# Design review: an antibody Fv against a Methylobacterium DUF465 domain-containing protein

Target sequence: MVNAQDKANAALLIAEADRLERLADEMAADSTRHCGGTAEKLRGLKQAHLVRMEAQGLREKAERLTS

Starting Fv: VH: QVQLVQSGAEVKKPGSSVKVSCKASGGSVRESFVSWVRQAPGQGLEWMGWIVPILDLENYAQKFQGRVIITADESSNTAYMELNSLKSEDTAVYYCAKGSDGLIFQALADGSIYFDIWGQGTMVTVSS VL: DIVLTQTPLSLPVSLGDQASISCRSSQSLLRSNGNNYLHWYLQKPGQSPKLLIYKASNRASGVPDRFSGSGSGTDFTLKISRVEAEDLGVYFCSQASTTQPITFGAGTKLELK

In silico complex, binder last:
């Protein structure tokens, strides 16, 4: 049974995941616009990917709290 | 034009291991998502995992975690998939697949992966 | 894991018919950037899969314009306006993102009546 505390905590996790997704989108856009060498651009895109992985982790944690 | 050529068919006993190779020509293994997908006889497609060698990024399907190892040898432009502790249900055609050069930037930027280049497949038969 | 349900599993046609194949996802495949990470592949008999449509509606290089993809979120459709003999085979939908396990639908066999 999902209680009110678990619902509130899940909502906070989802809000943070949404924030991280927006951050990752900005990081990827910045990396694409700033043409350094191939390795520098890929490094920036990797960082955006890692932020998206963190957001996905928060979504999975929120799902566990409300299931 | 990019091609992926896989190693030949294998017959294995239960409990053994298999290592399938996937050599790219006309494109890079190092700077791409290289994925492995299998298809048991008469069945659908099952994703096993992918790597991006230049970034040291890997992702494995949970079903295969601990049994599958995906690697790349940049000097020979070849990816490998090793499946350990083989069982009869591992009998399948194993495909390698990758995106065209440059798709890695799009995939990392928007988070979407797709594979426009596939190897010819390698039949692995596991029987006693 | 995200489950993809394809309908129908078998689609008998005559050459020249329009064909329509559905793929439904257990979770939304629409990202905040507006892209749907749903793709379509064709596997002809005895061959490897080939990419037809990426990100729901974009035709891959060399794919004829009689193929079109549409849909968003959880419901996606592949249409063939006029089926030709080389279109016969098994069509798979796939969802694939960098952050989740890749999954495939069970396939739709397009075959002659």
């Amino acid at each position: 049974m999902v209680n009110a505390q678990d619902k509130a905590n899940a909502a906070l996790l989802i809000a943070e995941a949404d924030r991280l997704e927006r951050l990752a989108d900005e990081m990827a856009a910045d990396s694409t616009r700033h043409c350094g060498g191939t390795a520098e651009k890929l490094r920036g895109l990797k960082q955006a990917h890692l932020v998206r992985m963190e957001a996905q982790g928060l979504r999975e944690k929120a799902e566990r709290l409300t299931s | 034009q990019v091609q992926l050529v896989q190693s030949g068919a294998e017959v294995k006993k239960p409990g053994s291991s298999v290592k399938v190779s996937c050599k790219a020509s006309g494109g890079s293994v190092r700077e791409s998502f290289v994925s492995w997908v299998r298809q048991a006889p008469g069945q659908g497609l099952e994703w096993m995992g992918w790597i991006v060698p230049i970034l040291d990024l890997e992702n494995y399907a949970q079903k295969f975690q601990g049994r599958v190892i995906i690697t790349a040898d940049e000097s020979s432009n070849t990816a490998y998939m090793e499946l350990n502790s083989l069982k009869s249900e591992d009998t399948a055609v194993y495909y390698c697949a990758k995106g065209s050069d440059g798709l890695i930037f799009q995939a990392l930027a928007d988070g979407s992966i797709y594979f426009d280049i596939w190897g010819q497949g390698t039949m692995v038969t596991v029987s006693s | 894991d995200i489950v993809l349900t394809q309908t129908p599993l078998s689609l008998p046609v005559s050459l020249g018919d329009q064909a329509s194949i559905s793929c439904r996802s257990s979770q939304s495949l629409l990202r905040s950037n507006g892209n749907n990470y749903l793709h379509w592949y064709l596997q002809k008999p005895g061959q490897s899969p080939k990419l037809l449509i990426y990100k729901a509606s974009n035709r891959a290089s060399g794919v004829p314009d009689r193929f079109s993809g549409s849909g968003s979120g959880t419901d996606f459709t592949l249409k063939i306006s006029r089926v030709e003999a080389e279109d016969l085979g098994v069509y798979f939908c796939s969802q694939a993102s960098t952050t989740q396990p890749i999954t495939f639908g069970a396939g739709t066999k397009l075959e002659l009546k």

The site is a helical surface of the target, where the nonpolar L42, L45 and M53 lie among K41, K46, H49, R52 and Q56. It offers hydrophobic packing in positively charged surroundings. Binder residues are marked HC for the heavy chain or LC for the light chain, target residues have no chain mark, and numbering is sequential along each chain shown.

In the starting model, HC I54, HC L55 and HC L57 of CDR-H2 together cover L42, K46 and H49. From CDR-H3, HC I104, HC F105 and HC L108 cover K41, L42, L45 and H49, while backbone hydrogen bonds link HC L108 and HC A109 to R52. LC T99 and LC Q100 of CDR-L3 extend the interface to M53 and Q56, and LC R31 of CDR-L1 sits near the like charge of R52.

Every structure and binding outcome here comes from computation, with no measurement behind it. Each trial is compared with the baseline, the best design up to that point.

## 1. HC positions 55 and 57

Substituting L to I at HC position 55 and L to F at HC position 57 makes predicted affinity fall. In the baseline, HC L55 rests against L42 and K46 and has a backbone hydrogen bond to K46, while HC L57 lies against K46 and H49. The variant cannot be placed reliably on the target. Both new residues are hydrophobic, which suggests a problem of shape, though their effects cannot be separated. Both leucines stay.

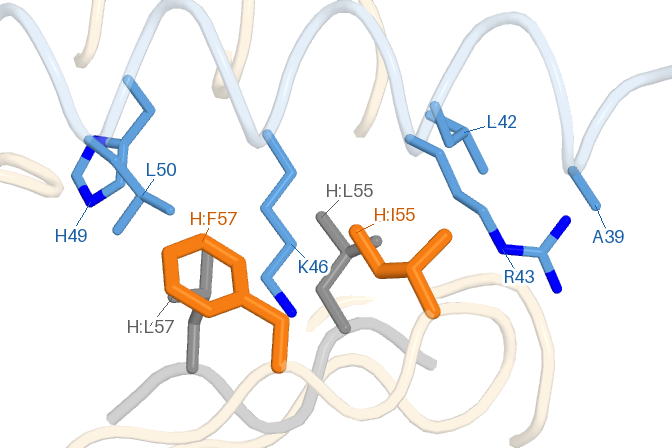
L to I at HC position 55 and L to F at HC position 57, with old side chains gray, new ones orange, and target residues including L42, K46 and H49 blue. Each close-up shows one of several predicted models, with close polar atoms joined by dashes; the description keeps to bonds found in a majority of the models.

## 2. HC position 55

L to N at HC position 55 comes out behind in the prediction and is dropped. No dependable binding geometry emerges for the variant. Asparagine is close to leucine in size, but its polar amide is probably a poor partner for L42 and the hydrocarbon stretch of K46.

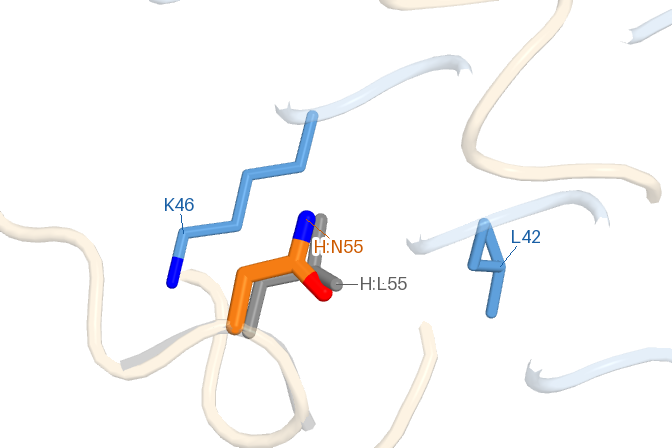
L to N at HC position 55 beside L42 and K46, with the variant overlaid on the baseline pose.

## 3. HC positions 55 and 57

With L to F at HC position 55 and L to V at HC position 57, the Fv is expected to be a weaker binder, so the baseline stands. The leucine contacts with L42, K46 and H49 give way to an uncertain placement. A ring may crowd the first position, or valine may fall short at the second; the pair does not show which.

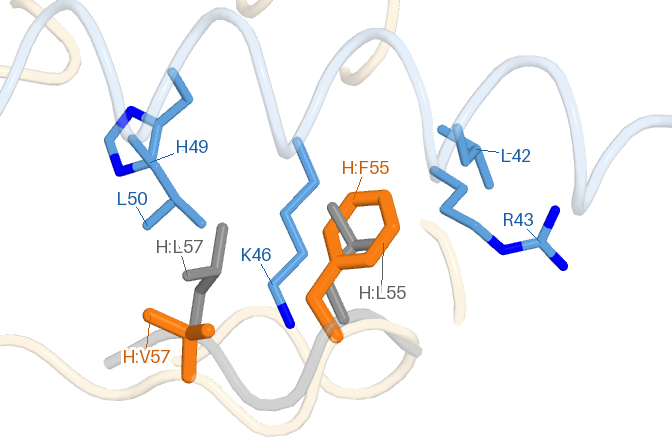
L to F at HC position 55 and L to V at HC position 57 near L42, K46 and H49, overlaid on the baseline pose.

## 4. HC positions 105 and 109

F to H at HC position 105, together with A to S at HC position 109, gives a predicted loss, and neither is kept. HC F105 lies against K41, L42 and L45 in the baseline, and HC A109 has a backbone hydrogen bond to R52. The variant's model is too uncertain to read contacts from. Serine can in principle make the same backbone bond, so the more polar histidine is a plausible cause, but it is not tested alone.

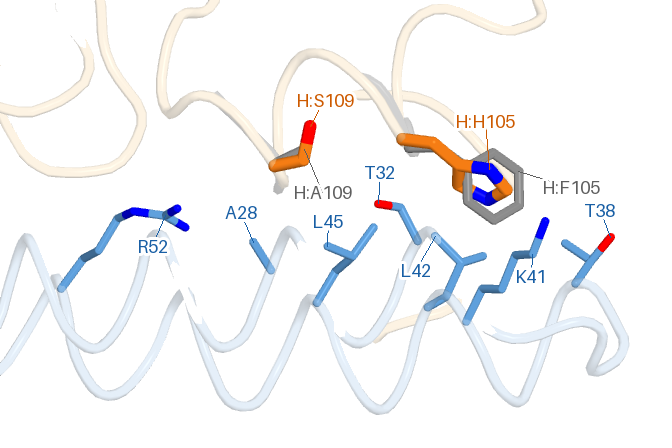
F to H at HC position 105 and A to S at HC position 109, with target residues including K41, L42, L45 and R52.

## 5. HC positions 103 and 112

On substituting L to E at HC position 103 and S to A at HC position 112, predicted affinity rises, and both enter the baseline. Neither CDR-H3 position touches the target consistently, before or after, so contacts do not explain the gain. An added negative charge may suit this basic site, or the loop's shape may benefit, but neither substitution can take the credit alone.

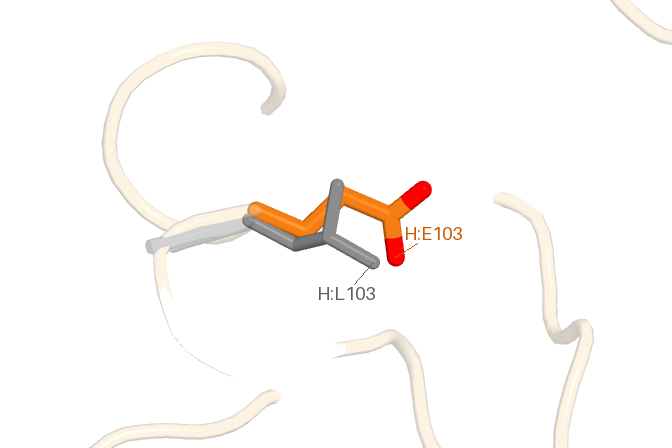
L to E at HC position 103, with no target residue near enough to draw.

## 6. HC position 116

D to Q at HC position 116 leaves predicted affinity about level. Neither side chain engages the target steadily from this spot near the base of CDR-H3, and its charge seems to matter little. The baseline keeps aspartate.

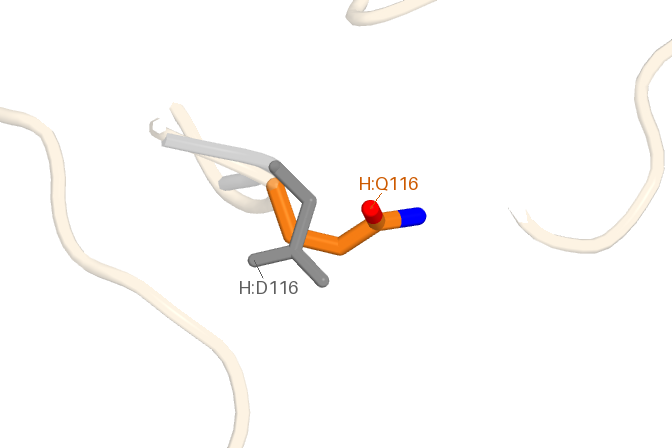
D to Q at HC position 116, with no target residue within drawing range.

## 7. LC position 98

T to Q at LC position 98 is inferior by the score and is not carried forward. Threonine only grazes H49 and M53, whereas glutamine packs against H49 and forms a hydrogen bond with it. However, HC L108 loses its packing with H49, and LC Q100 loses its packing with Q56. The longer side chain appears to gain its bond at the expense of its neighbours.

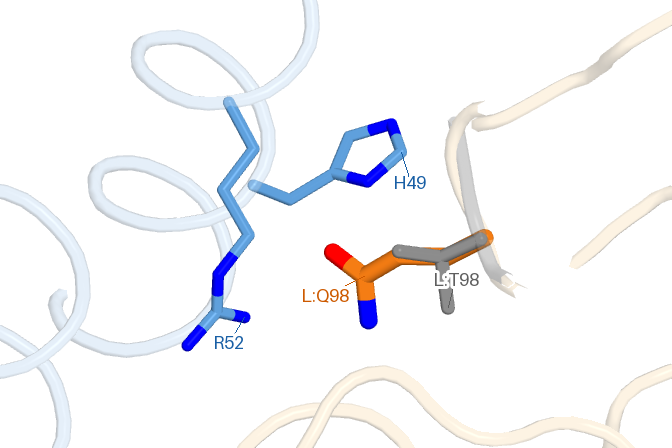
T to Q at LC position 98, shown with H49 and R52.

## 8. HC position 111 and LC position 98

Combining G to V at HC position 111 with T to E at LC position 98 produces a large predicted loss, and both are discarded. In the baseline, HC G111 brushes R52 and LC T98 brushes H49 and M53. The variant has no trustworthy bound arrangement. Valine may strain a turn that suits glycine, and glutamate may disturb its neighbours as glutamine seems to, but the share of each is unknown.

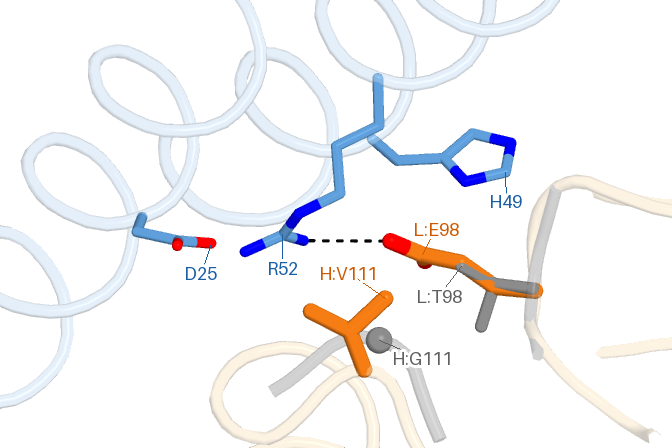
G to V at HC position 111 and T to E at LC position 98, shown with D25, H49 and R52.

## 9. HC position 52

V to L at HC position 52 comes out ahead in the prediction and joins the baseline. This CDR-H2 residue has no lasting target contact in either form, but nearby HC W50 now packs against H49. The benefit is probably indirect, with the larger side chain adjusting how its neighbours meet the helix.

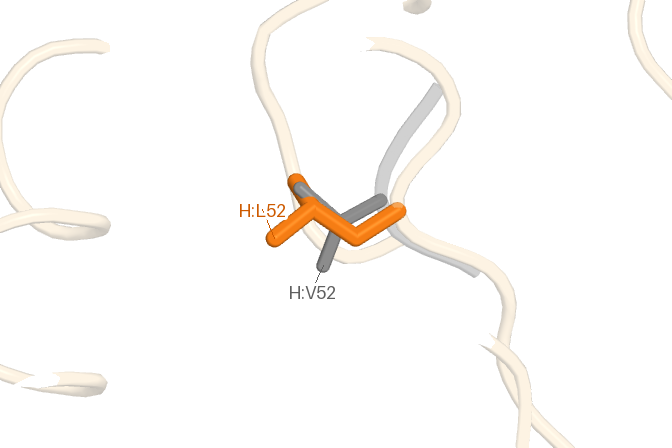
V to L at HC position 52, with no target residue close enough to appear.

## 10. HC position 105

With F to R at HC position 105, predicted affinity falls sharply, so phenylalanine stays. In the current baseline the ring spans T38, K41, L42 and L45. Arginine retains only the packing with L45 and brings a positive charge close to K41. Both repulsion and lost packing are possible causes.

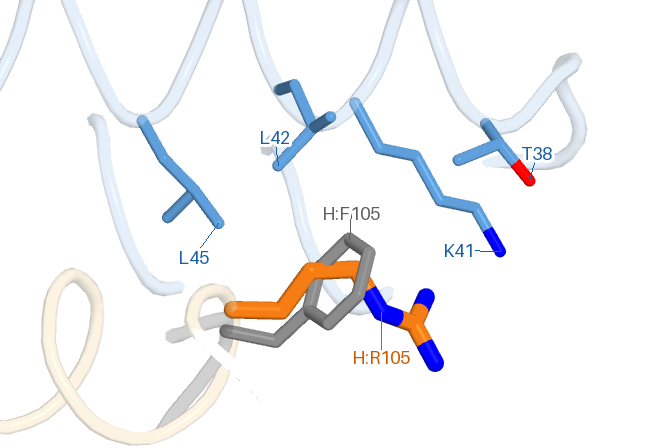
F to R at HC position 105 among T38, K41, L42 and L45.

## 11. HC position 105

F to V at HC position 105 is about even with the baseline in the prediction and is not adopted. Valine also packs only against L45; elsewhere, HC I104 picks up L42 and HC L108 loses H49. Since a small nonpolar residue is tolerated, arginine's penalty probably owes more to its charge than to the missing ring.

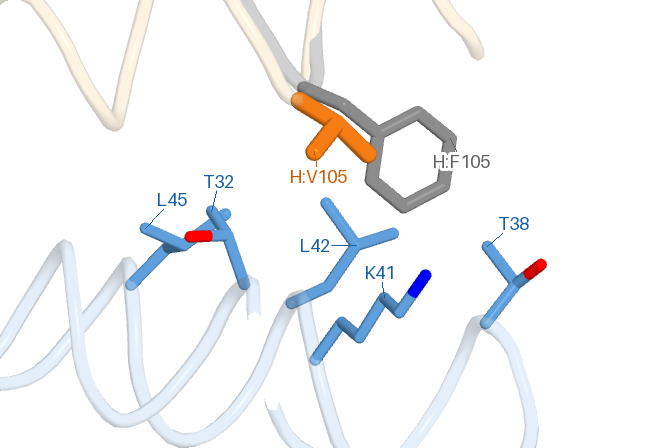
F to V at HC position 105, shown with T32, T38, K41, L42 and L45.

## 12. HC position 55

L to G at HC position 55 is expected to give a weaker binder, and leucine is retained. The backbone hydrogen bond to K46 survives, but packing with L42 and K46 disappears, as does the contact of HC W50 with H49. Taken with the asparagine result, this suggests that the nonpolar side chain contributes something the backbone bond cannot replace.

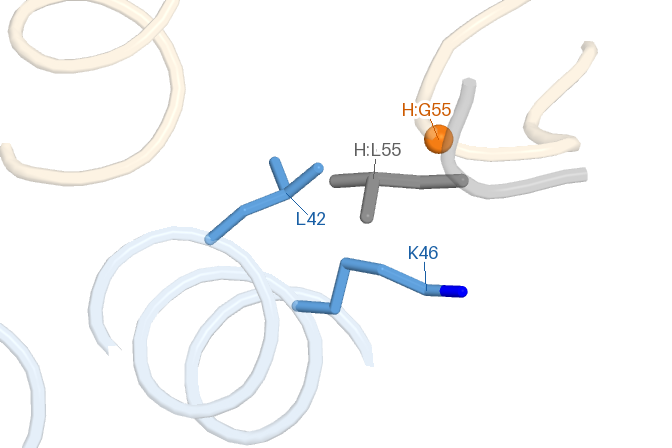
L to G at HC position 55 next to L42 and K46.

## 13. HC position 108

L to F at HC position 108 is far inferior by the score and is set aside. Like leucine, phenylalanine packs against L45 and H49 and has the backbone hydrogen bond to R52. Around it, HC W50 loses H49 and HC F105 loses T38, while HC I104 gains L42. The bulkier ring may shift the fit, though these changes hardly account for so large a loss.

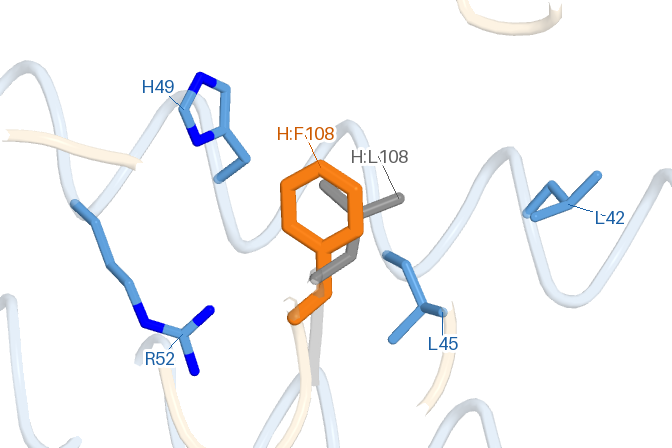
L to F at HC position 108, shown with L42, L45, H49 and R52.

## 14. HC position 108

L to G at HC position 108 comes out far behind in the prediction, leaving the baseline unchanged. The packing with L45 and H49 and the bond to R52 are gone, and glycine only skims D25, A29, T32 and R52. HC W50 also loses H49, HC F105 loses T38, and LC S32 loses a hydrogen bond to D25. Leucine seems to seat the loop in a way that neither glycine nor phenylalanine reproduces.

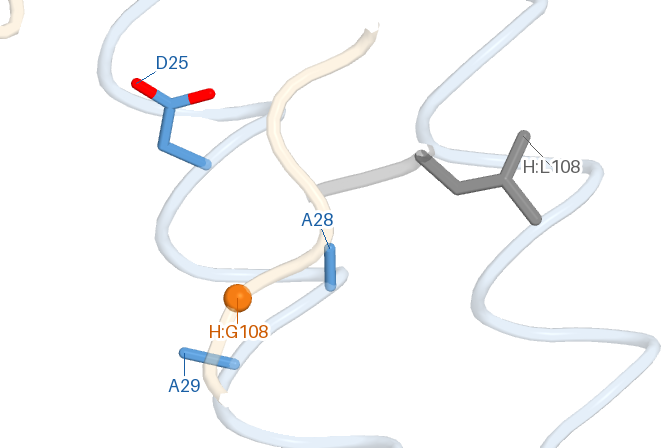
L to G at HC position 108 near D25, A28 and A29, with the baseline binder overlaid on the new pose.

## 15. LC position 37

Y to T at LC position 37 brings a predicted gain and is carried forward. Neither residue holds a steady contact with the target, but LC R31, in the same loop, gains a salt bridge with E21 while also coming near the like charge of R52. HC I104 gains packing with L42, and HC W50 loses H49, so that contact appears dispensable. Removing the ring may let CDR-L1 settle toward the acidic part of the site.

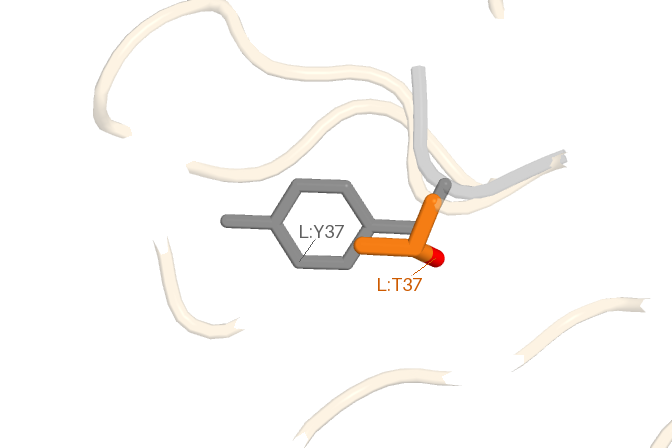
Y to T at LC position 37, with no target residue near enough to show.

## The resulting design

Best design overall: VH: QVQLVQSGAEVKKPGSSVKVSCKASGGSVRESFVSWVRQAPGQGLEWMGWILPILDLENYAQKFQGRVIITADESSNTAYMELNSLKSEDTAVYYCAKGSDGEIFQALADGAIYFDIWGQGTMVTVSS VL: DIVLTQTPLSLPVSLGDQASISCRSSQSLLRSNGNNTLHWYLQKPGQSPKLLIYKASNRASGVPDRFSGSGSGTDFTLKISRVEAEDLGVYFCSQASTTQPITFGAGTKLELK

It carries V to L at HC position 52, L to E at HC position 103, S to A at HC position 112 and Y to T at LC position 37. It is expected to be a much stronger binder than the starting Fv, and its interface is modelled with moderate confidence. None of the substituted residues contacts the target steadily.

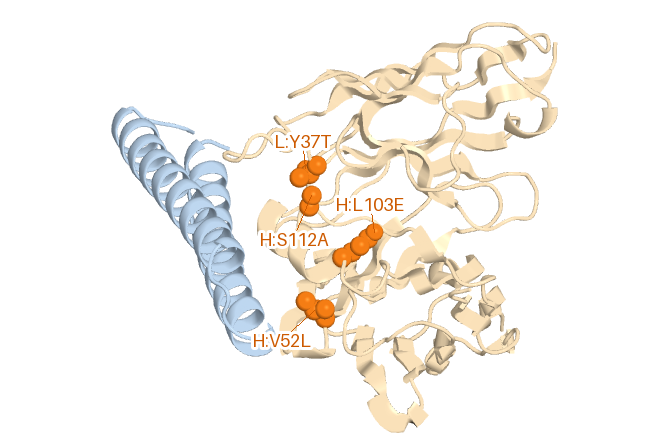
The whole final complex, with the target pale blue, the binder pale orange and side chains that differ from the start as orange spheres.

## What this target wants from a binder

The predictions favor a hydrophobic heavy-chain surface along L42, L45, K46 and H49. Leucine is preferred over every alternative tried at HC positions 55 and 108, where it combines packing with backbone hydrogen bonds to K46 and R52, respectively. HC position 105 favors a nonpolar side chain, with phenylalanine and valine about equal. HC I54, HC L57, HC I104 and HC A109 complete this surface, though none is tested alone.

The light chain supplies a more polar border in the final model. LC R31 pairs with E21, LC S32 and LC N33 form hydrogen bonds with D25, LC T99 lies against R52, M53 and Q56, and LC Q100 bonds to Q56.

The predictions disfavor a positive charge at HC position 105 beside K41, asparagine or glycine at HC position 55, phenylalanine or glycine at HC position 108, and glutamine at LC position 98 despite its added hydrogen bond. They favor preserving the hydrophobic contacts and seeking gains at nearby loop positions that do not themselves hold the target.